A phenylalanine on a loop stands out in this binding site, because the binder approaches it from two different helices. The target is an antitoxin SocA-like Panacea domain-containing protein from Bacteroidota, and the binder is a 91-residue minibinder. All structures and binding changes here come from computer prediction, not from laboratory measurement.

Target sequence: MPYSAITIAAAFVQKGIDEGNPMTQMKLQKLVYFAHGYNLAKRNEPLINEEVQAWKFGPVIPAIYNDYKRYGREPISSFDQVESVYCFGFNDSVLDKDAIEALDYTWKATAHLSASDLSAWTHKHGSPWAEVYNPKDMSIPIKKESIRQYFRNFLFPNE

Starting binder: QSYLDHVHFFLLYAYDVVPDSEIKKKAFDLIRKNADLFKSIGFNISVEDFEGIDDPGEMADRFMEIVKSQNLSNEAIKKITDALYEEFFLN

Folding the sequences together gives this model.
């Protein structure tokens, strides 16, 4: 840990295929973002190597966009050759136990939600996206500490 | 990461959240409402560019083809992105 965002994305894609709940890229972006924020909050460790950026329409991981834009808007029901290479590594436990736990938690918390519901959540006042988004800039980095603190308050509130 | 990637990402996002039955109407309203703006930034687009196209995916592909073909400045592309956002989410 950390892993490439592509490795984490491929795990969610495969889980969606296995469960008959195939992912769109829009939903995939939010699940990887959530898993990254979960791991930052729980372990103070980034799950992915790449920056999360504030785009006009929410937090985006550009590596995922660049690799998955070829699927358009369609749910991803099968892998091509590139995704097959990444999925081969998962059965040999490319991901450590802590990463697997972060993905499992994320799946249970979010896989049943629509991309629209998840997008609305990421745009809430006080969110990491909302803190940095500026309409004059199109690709503003979102700091890991902002993500960590937001997810700690959201997932592990003090009483 | 290019300004064209932001337009493309928006179109994918819009198709996830806007009903397919509304996409053609919103696209035509965009073109009609922004005719003066688009002319001022050198963006040549009309509703006739989509004649015979009803499928939202084909409309998005056609829109991207037109944007890419016109060698627009980054600032023009940003204004197109803002107009898209306004029509699809603020109208």
């Amino acid at each position: 840990m950390p892993y490439s965002a592509i490795t984490i994305a491929a795990a969610f894609v495969q889980k969606g295929i296995d469960e008959g709940n195939p992912m769109t890229q829009m939903k995939l972006q939010k699940l990887v973002y959530f898993a990254h924020g979960y791991n930052l909050a729980k372990r103070n460790e980034p799950l992915i190597n790449e920056e999360v950026q504030a785009w006009k329409f929410g937090p985006v991981i550009p590596a995922i966009y660049n690799d998955y834009k070829r699927y358009g808007r369609e749910p991803i029901s099968s892998f091509d050759q590139v995704e097959s290479v990444y999925c081969f590594g998962f059965n040999d436990s490319v991901l450590d136990k802590d990463a697997i736990e972060a993905l499992d938690y994320t799946w249970k918390a979010t896989a049943h939600l629509s991309a629209s519901d998840l997008s609305a959540w990421t745009h809430k006042h006080g969110s990491p996206w909302a803190e940095v988004y500026n309409p004059k800039d199109m690709s503003i980095p979102i700091k890991k500490e902002s993500i960590r603190q937001y997810f700690r308050n959201f997932l592990f509130p003090n009483e | 990461q290019s300004y064209l990637d932001h337009v493309h990402f928006f179109l994918l996002y819009a198709y996830d959240v806007v009903p397919d039955s509304e996409i053609k109407k919103k696209a035509f309203d965009l073109i009609r409402k922004n005719a003066d703006l688009f002319k001022s930034i050198g963006f040549n687009i009309s509703v006739e560019d989509f004649e015979g196209i009803d499928d939202p995916g084909e409309m998005a592909d056609r829109f991207m083809e037109i944007v890419k073909s016109q060698n627009l400045s980054n600032e023009a592309i940003k204004k197109i992105t803002d107009a898209l956002y306004e029509e699809f989410f603020l109208n």

That phenylalanine is the target's Phe57. The binder's helix 1 runs past it and also meets the target's Met26, Trp55, Tyr65 and Ser119, while helix 4 lies against the target loops carrying Lys56, Phe57 and Met138. Each design makes one edit to the parent sequence, meaning the best binder so far, and is compared with it.

## Design 1: Ala14Ile

With Ala14Ile, predicted binding goes up. Neither side chain makes a steady target contact from this helix 1 position, and the binder's Thr81 loses its packing against the target's Phe57, so the contacts do not explain the gain. The edit enters the parent sequence.

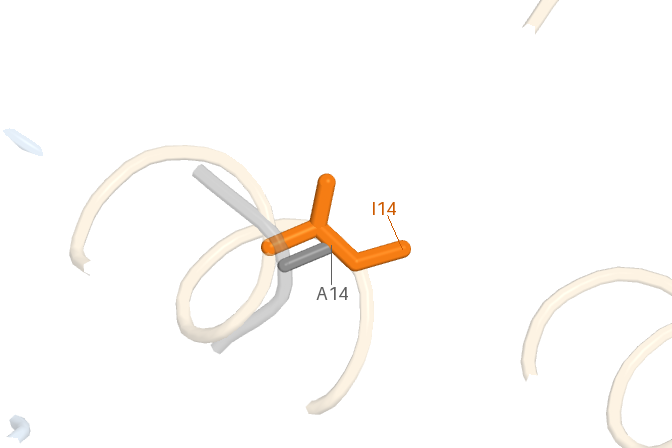
Ala14Ile, with the old side chain in gray and the new in orange; target residues, blue in close-ups, are too distant to be drawn here. Throughout, dashed lines are the polar contacts of just the one model drawn; some don't hold up in repeat predictions, and the text doesn't count them.

## Design 2: Tyr15Trp

Tyr15Trp neither helps nor hurts computed binding. Either ring rests against the target's Arg73 from helix 1, so the larger one seems to add nothing useful. The parent sequence keeps Tyr15.

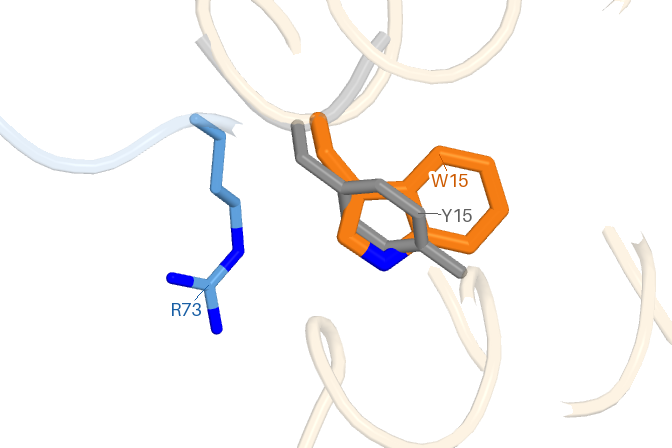
Tyr15Trp beside the target's Arg73.

## Design 3: Asp82Ser

If the binder acquires Asp82Ser, the complex is expected to be about as stable as before. Aspartate on helix 4 forms a salt bridge with the target's Lys56, whereas serine has no lasting target contact. The charge pair apparently contributes little, as often happens when water competes for both partners. Asp82 stays.

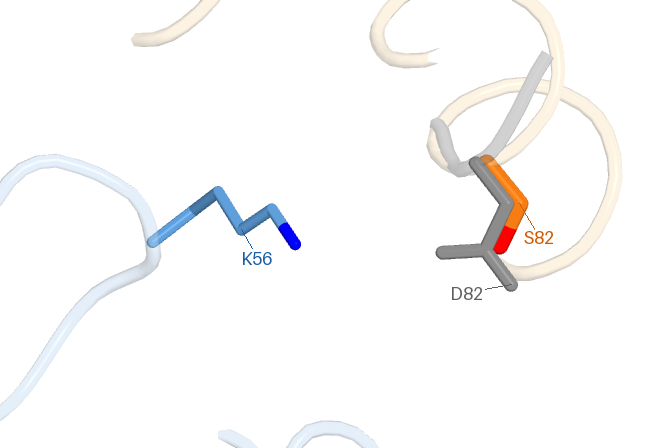
Asp82Ser with the target's Lys56.

## Design 4: Gln1Met

For Gln1Met, the predicted outcome is a loss of affinity. At the binder's N-terminus, glutamine lies against the target's Trp55 and hydrogen-bonds to its Asn66. Methionine keeps the Trp55 contact and reaches the target's Pro62 and Tyr65, but gives up the hydrogen bond. The extra packing probably fails to repay that loss, and the edit is dropped.

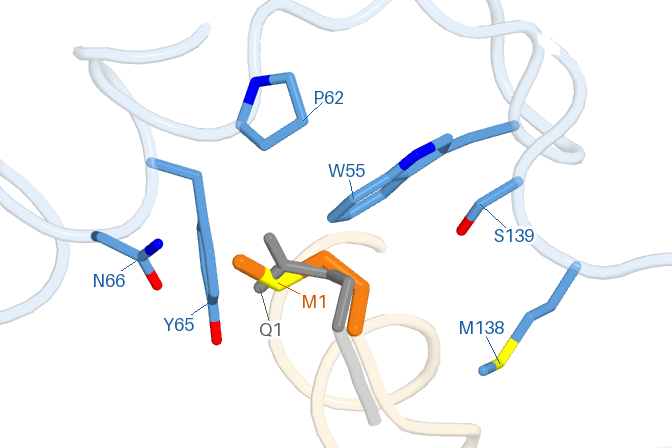
Gln1Met among target residues including Trp55, Pro62, Tyr65 and Asn66.

## Design 5: Tyr13Val

Once it carries Tyr13Val, the binder is predicted to hold the target more loosely. From helix 1, tyrosine touches the target's Met26, Phe57 and Ser119 and hydrogen-bonds to that serine. Valine retains only Phe57, and the binder's Phe9 and Asp16 also lose some packing. A short, nonpolar side chain seems unable to span this part of the site. Tyr13 stays.

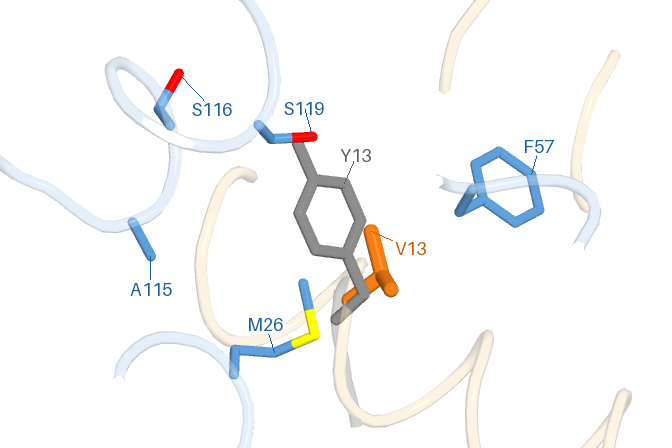
Tyr13Val with the target's Met26, Phe57, Ala115, Ser116 and Ser119.

## Design 6: His6Ile

Introducing His6Ile lowers the binder's modelled affinity. Both residues sit on helix 1 against the target's Trp55 and Met138, but only histidine hydrogen-bonds to the target's Ser139 and Met138 backbone. Losing those polar links is the likely cost, even though the binder's Thr81 regains contact with the target's Phe57. The parent sequence keeps His6.

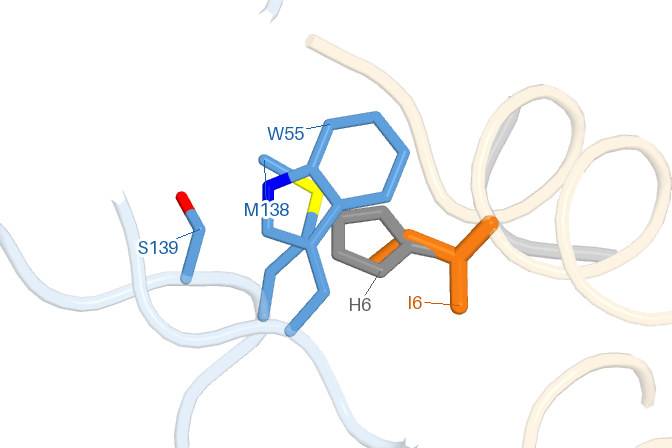
His6Ile next to the target's Trp55, Met138 and Ser139.

## Design 7: Tyr15Leu

Predicted binding rises with Tyr15Leu. Like tyrosine, leucine leans on the target's Arg73, and now the binder's backbone at this position also hydrogen-bonds to that arginine. A smaller, nonaromatic side chain may allow an approach that neither tyrosine nor tryptophan does. Leu15 joins Ile14 in the parent sequence.

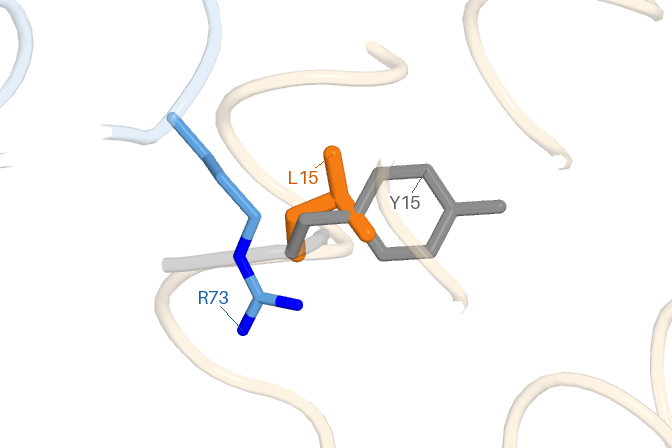
Tyr15Leu beside the target's Arg73.

## Design 8: Tyr85Trp

In the prediction, Tyr85Trp neither aids nor harms binding. Both rings cover the target's Lys56 and Phe57 from helix 4. With tryptophan, the binder's nearby Phe89 loses touch with Phe57, so the extra bulk may simply redistribute the packing. Tyr85 stays.

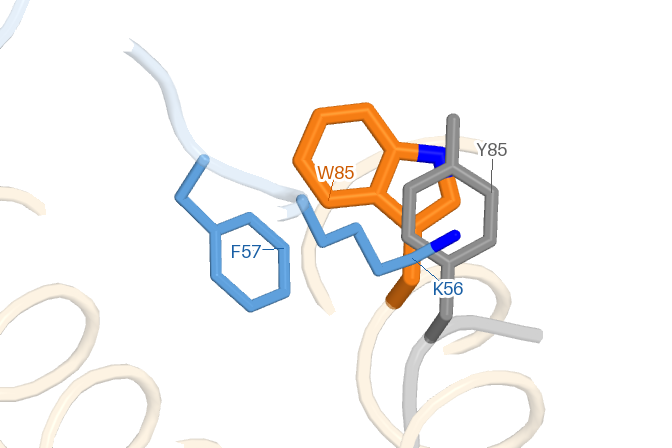
Tyr85Trp against the target's Lys56 and Phe57.

## Design 9: Phe10Gly

Give the binder Phe10Gly, and the modelled complex becomes more stable. Phenylalanine on helix 1 presses against the target's Phe57, which glycine only grazes. However, the binder's Phe9 and Ile14 now reach Phe57, and its Val17 meets the target's Ala115.

Glycine usually destabilizes a helix, but here removing a bulky ring may let the neighbors settle closer to the target. This is why it pays to look beyond the edited residue. Gly10 is carried forward with Ile14 and Leu15.

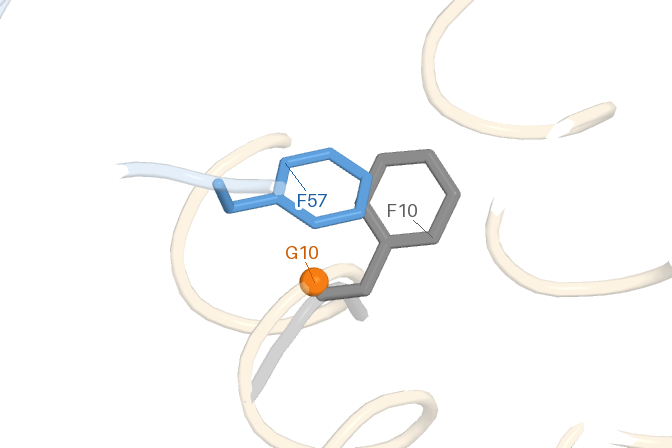
Phe10Gly near the target's Phe57.

## Design 10: Tyr13Gln

The prediction for Tyr13Gln is essentially no change in affinity. Glutamine preserves tyrosine's contacts with the target's Met26 and Phe57 and the hydrogen bond to its Ser119, while adding a bond to its Lys30. The binder's Val17 slips off Ser119. Set beside the valine result, this suggests that reach and a polar tip matter more than a ring. The parent sequence is unchanged.

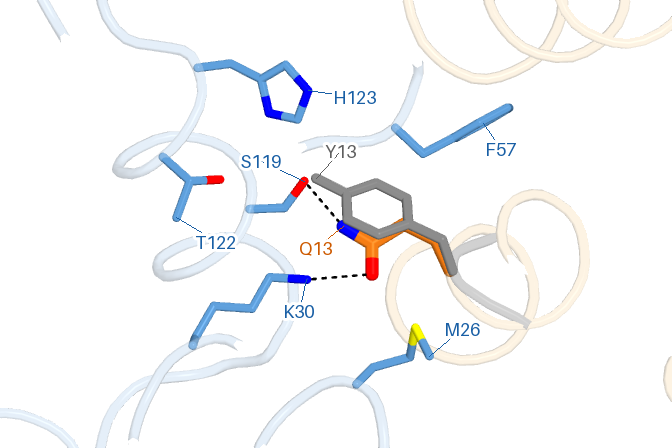
Tyr13Gln among target residues including Met26, Lys30, Phe57 and Ser119.

## Design 11: Phe9Tyr

With Phe9Tyr in place, the binder is expected to bind much as before. Either ring nestles from helix 1 among the target's Met26, Gln29, Trp55, Phe57, Val60 and Tyr65. The added hydroxyl finds no hydrogen-bond partner on the target, which may be why it brings no benefit. Phe9 stays.

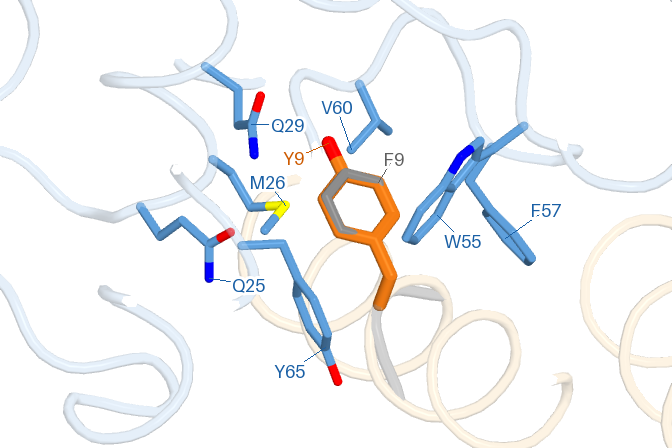
Phe9Tyr among target residues including Met26, Trp55, Phe57 and Tyr65.

## Design 12: Asp82Gln

Introducing Asp82Gln leaves computed affinity about level. The salt bridge to the target's Lys56 becomes a hydrogen bond, and the binder's Lys78 shifts its own hydrogen bond along the target backbone from Pro135 to Lys136. As with serine, the negative charge appears dispensable. The edit is not kept.

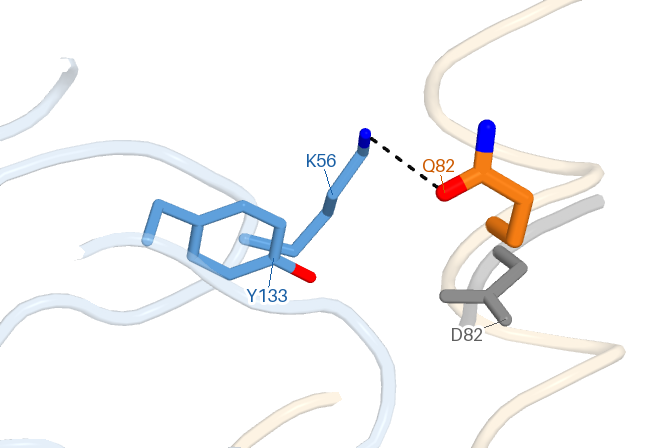
Asp82Gln with the target's Lys56 and Tyr133.

## Design 13: Tyr85Asp

With Tyr85Asp, predicted binding goes down. Aspartate still touches the target's Lys56 and Phe57, and even forms a salt bridge with the lysine. Helix 1 gains contacts with the target's Lys69 but loses others, including the binder's Ile14 against Phe57 and its Asp16 hydrogen bond to the target's Thr24. A small charged group probably covers this loop less well than either aromatic ring. Tyr85 remains.

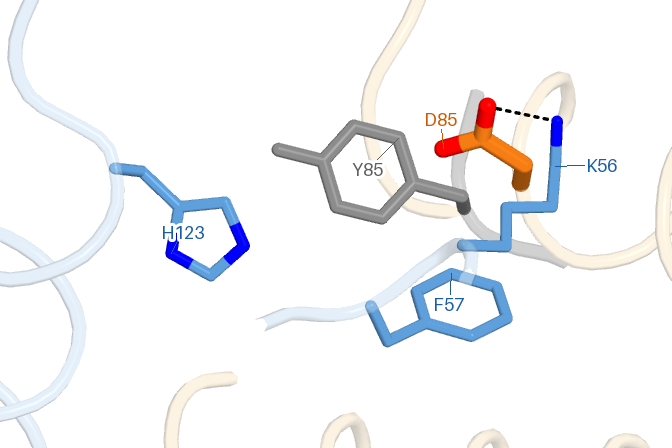
Tyr85Asp with the target's Lys56, Phe57 and His123.

## Design 14: Lys78Arg

Lys78Arg makes no clear difference to modelled binding. Lysine on helix 4 lies along the target's Lys136 and Met138 and hydrogen-bonds to its Pro135 backbone. Arginine keeps only the Met138 contact, suggesting that the others count for little. The parent sequence keeps Lys78.

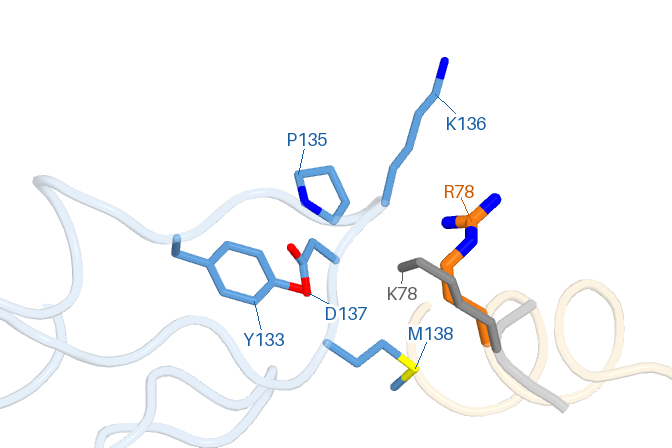
Lys78Arg beside target residues including Pro135, Lys136 and Met138.

## Design 15: Phe89Ile

If the binder takes on Phe89Ile, the predicted complex is about as stable as before. Isoleucine replaces the helix 4 ring against the target's Phe57, so this contact does not seem to need an aromatic group. Phe89 stays.

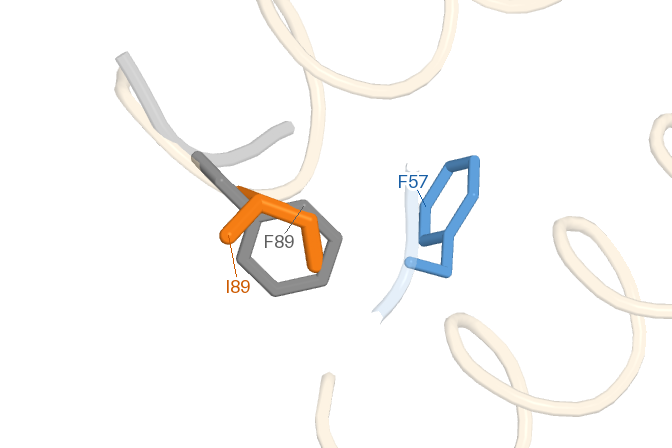
Phe89Ile next to the target's Phe57.

## Design 16: Leu15Met

For Leu15Met, the computed outcome is roughly unchanged affinity. Methionine reproduces both leucine's packing and its backbone hydrogen bond with the target's Arg73. This fits the idea that nonaromatic, hydrophobic side chains suit the position. Leu15 is retained.

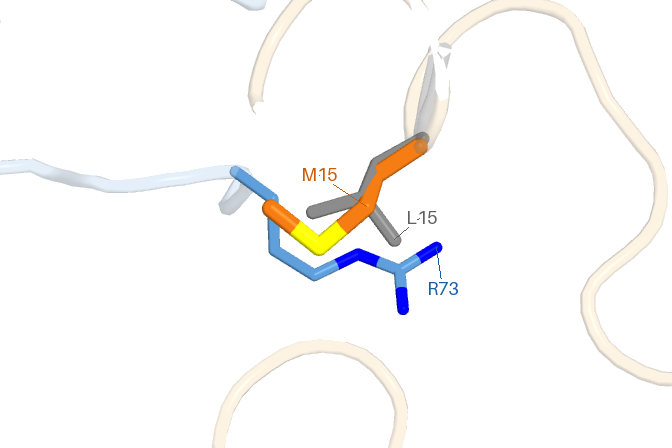
Leu15Met beside the target's Arg73.

## Design 17: Phe89Tyr

Carrying Phe89Tyr, the binder is predicted to hold the target about as tightly as before. The ring leaves the target's Phe57 for its His123 and hydrogen-bonds to both that histidine and the target's Ser119. Meanwhile, the binder's Tyr13 loses its own bond to Ser119, and its Leu12 and Tyr13 come away from the target's Met26. Gains and losses appear to cancel, and the edit is not kept.

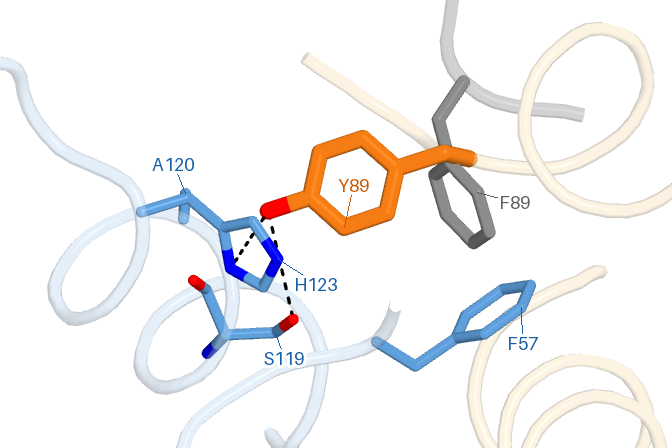
Phe89Tyr with the target's Phe57, Ser119, Ala120 and His123.

## Design 18: Tyr13His

Introducing Tyr13His keeps predicted affinity about the same. Histidine gives up tyrosine's contact with the target's Met26 but still touches its Phe57 and hydrogen-bonds to its Ser119. Tyrosine, glutamine and histidine all make that bond and valine cannot, which supports a role for it. Tyr13 stays.

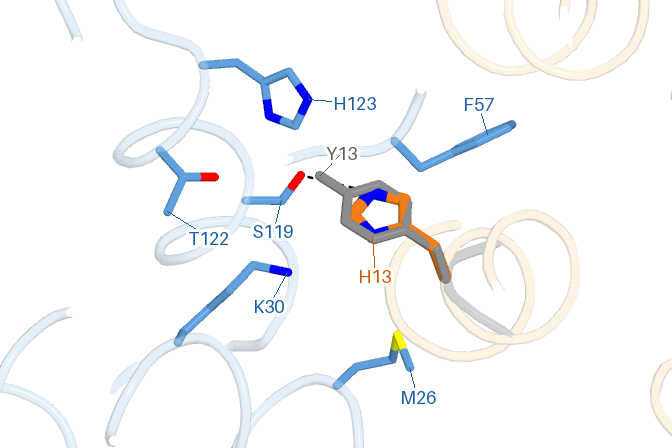
Tyr13His among target residues including Met26, Phe57 and Ser119.

## What this target wants from a binder

The best design in the series is design 9, which combines Ala14Ile, Tyr15Leu and Phe10Gly. Its predicted binding is far better than that of the starting binder, and its interface is modelled with confidence.

Final binder: QSYLDHVHFGLLYILDVVPDSEIKKKAFDLIRKNADLFKSIGFNISVEDFEGIDDPGEMADRFMEIVKSQNLSNEAIKKITDALYEEFFLN

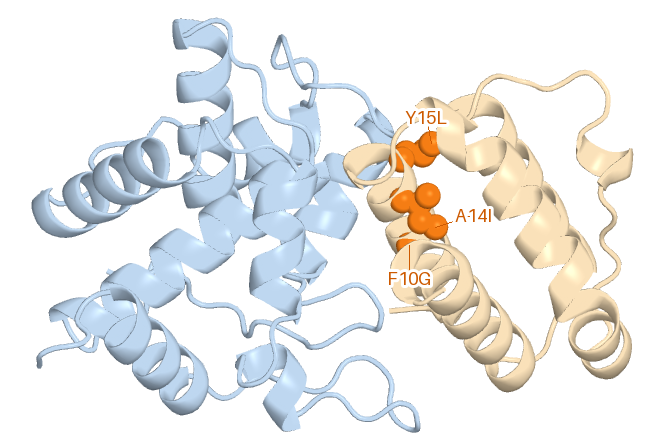
The whole final complex, with the target in pale blue, the binder in pale orange and the side chains that differ from the start as orange spheres.

The predictions favor an interface carried mainly by the binder's helix 1, with an aromatic ring at position 9 set among the target's Met26, Trp55, Phe57 and Tyr65. They prefer glycine to phenylalanine at 10, isoleucine to alanine at 14, and leucine or methionine to a ring at 15, opposite the target's Arg73. They also favor side chains that both pack and hydrogen-bond: glutamine at 1 for the target's Asn66, histidine at 6 for its Ser139, and tyrosine, glutamine or histidine at 13 for its Ser119.

On helix 4, the predictions favor tyrosine or tryptophan at 85, over the target's Lys56 and Phe57, while binder positions 78, 82 and 89 tolerate the alternatives tried. They argue against trading the hydrogen bonds at 1, 6 or 13 for purely hydrophobic contact, and against replacing the ring at 85 with a small acidic side chain, even one that gains a salt bridge.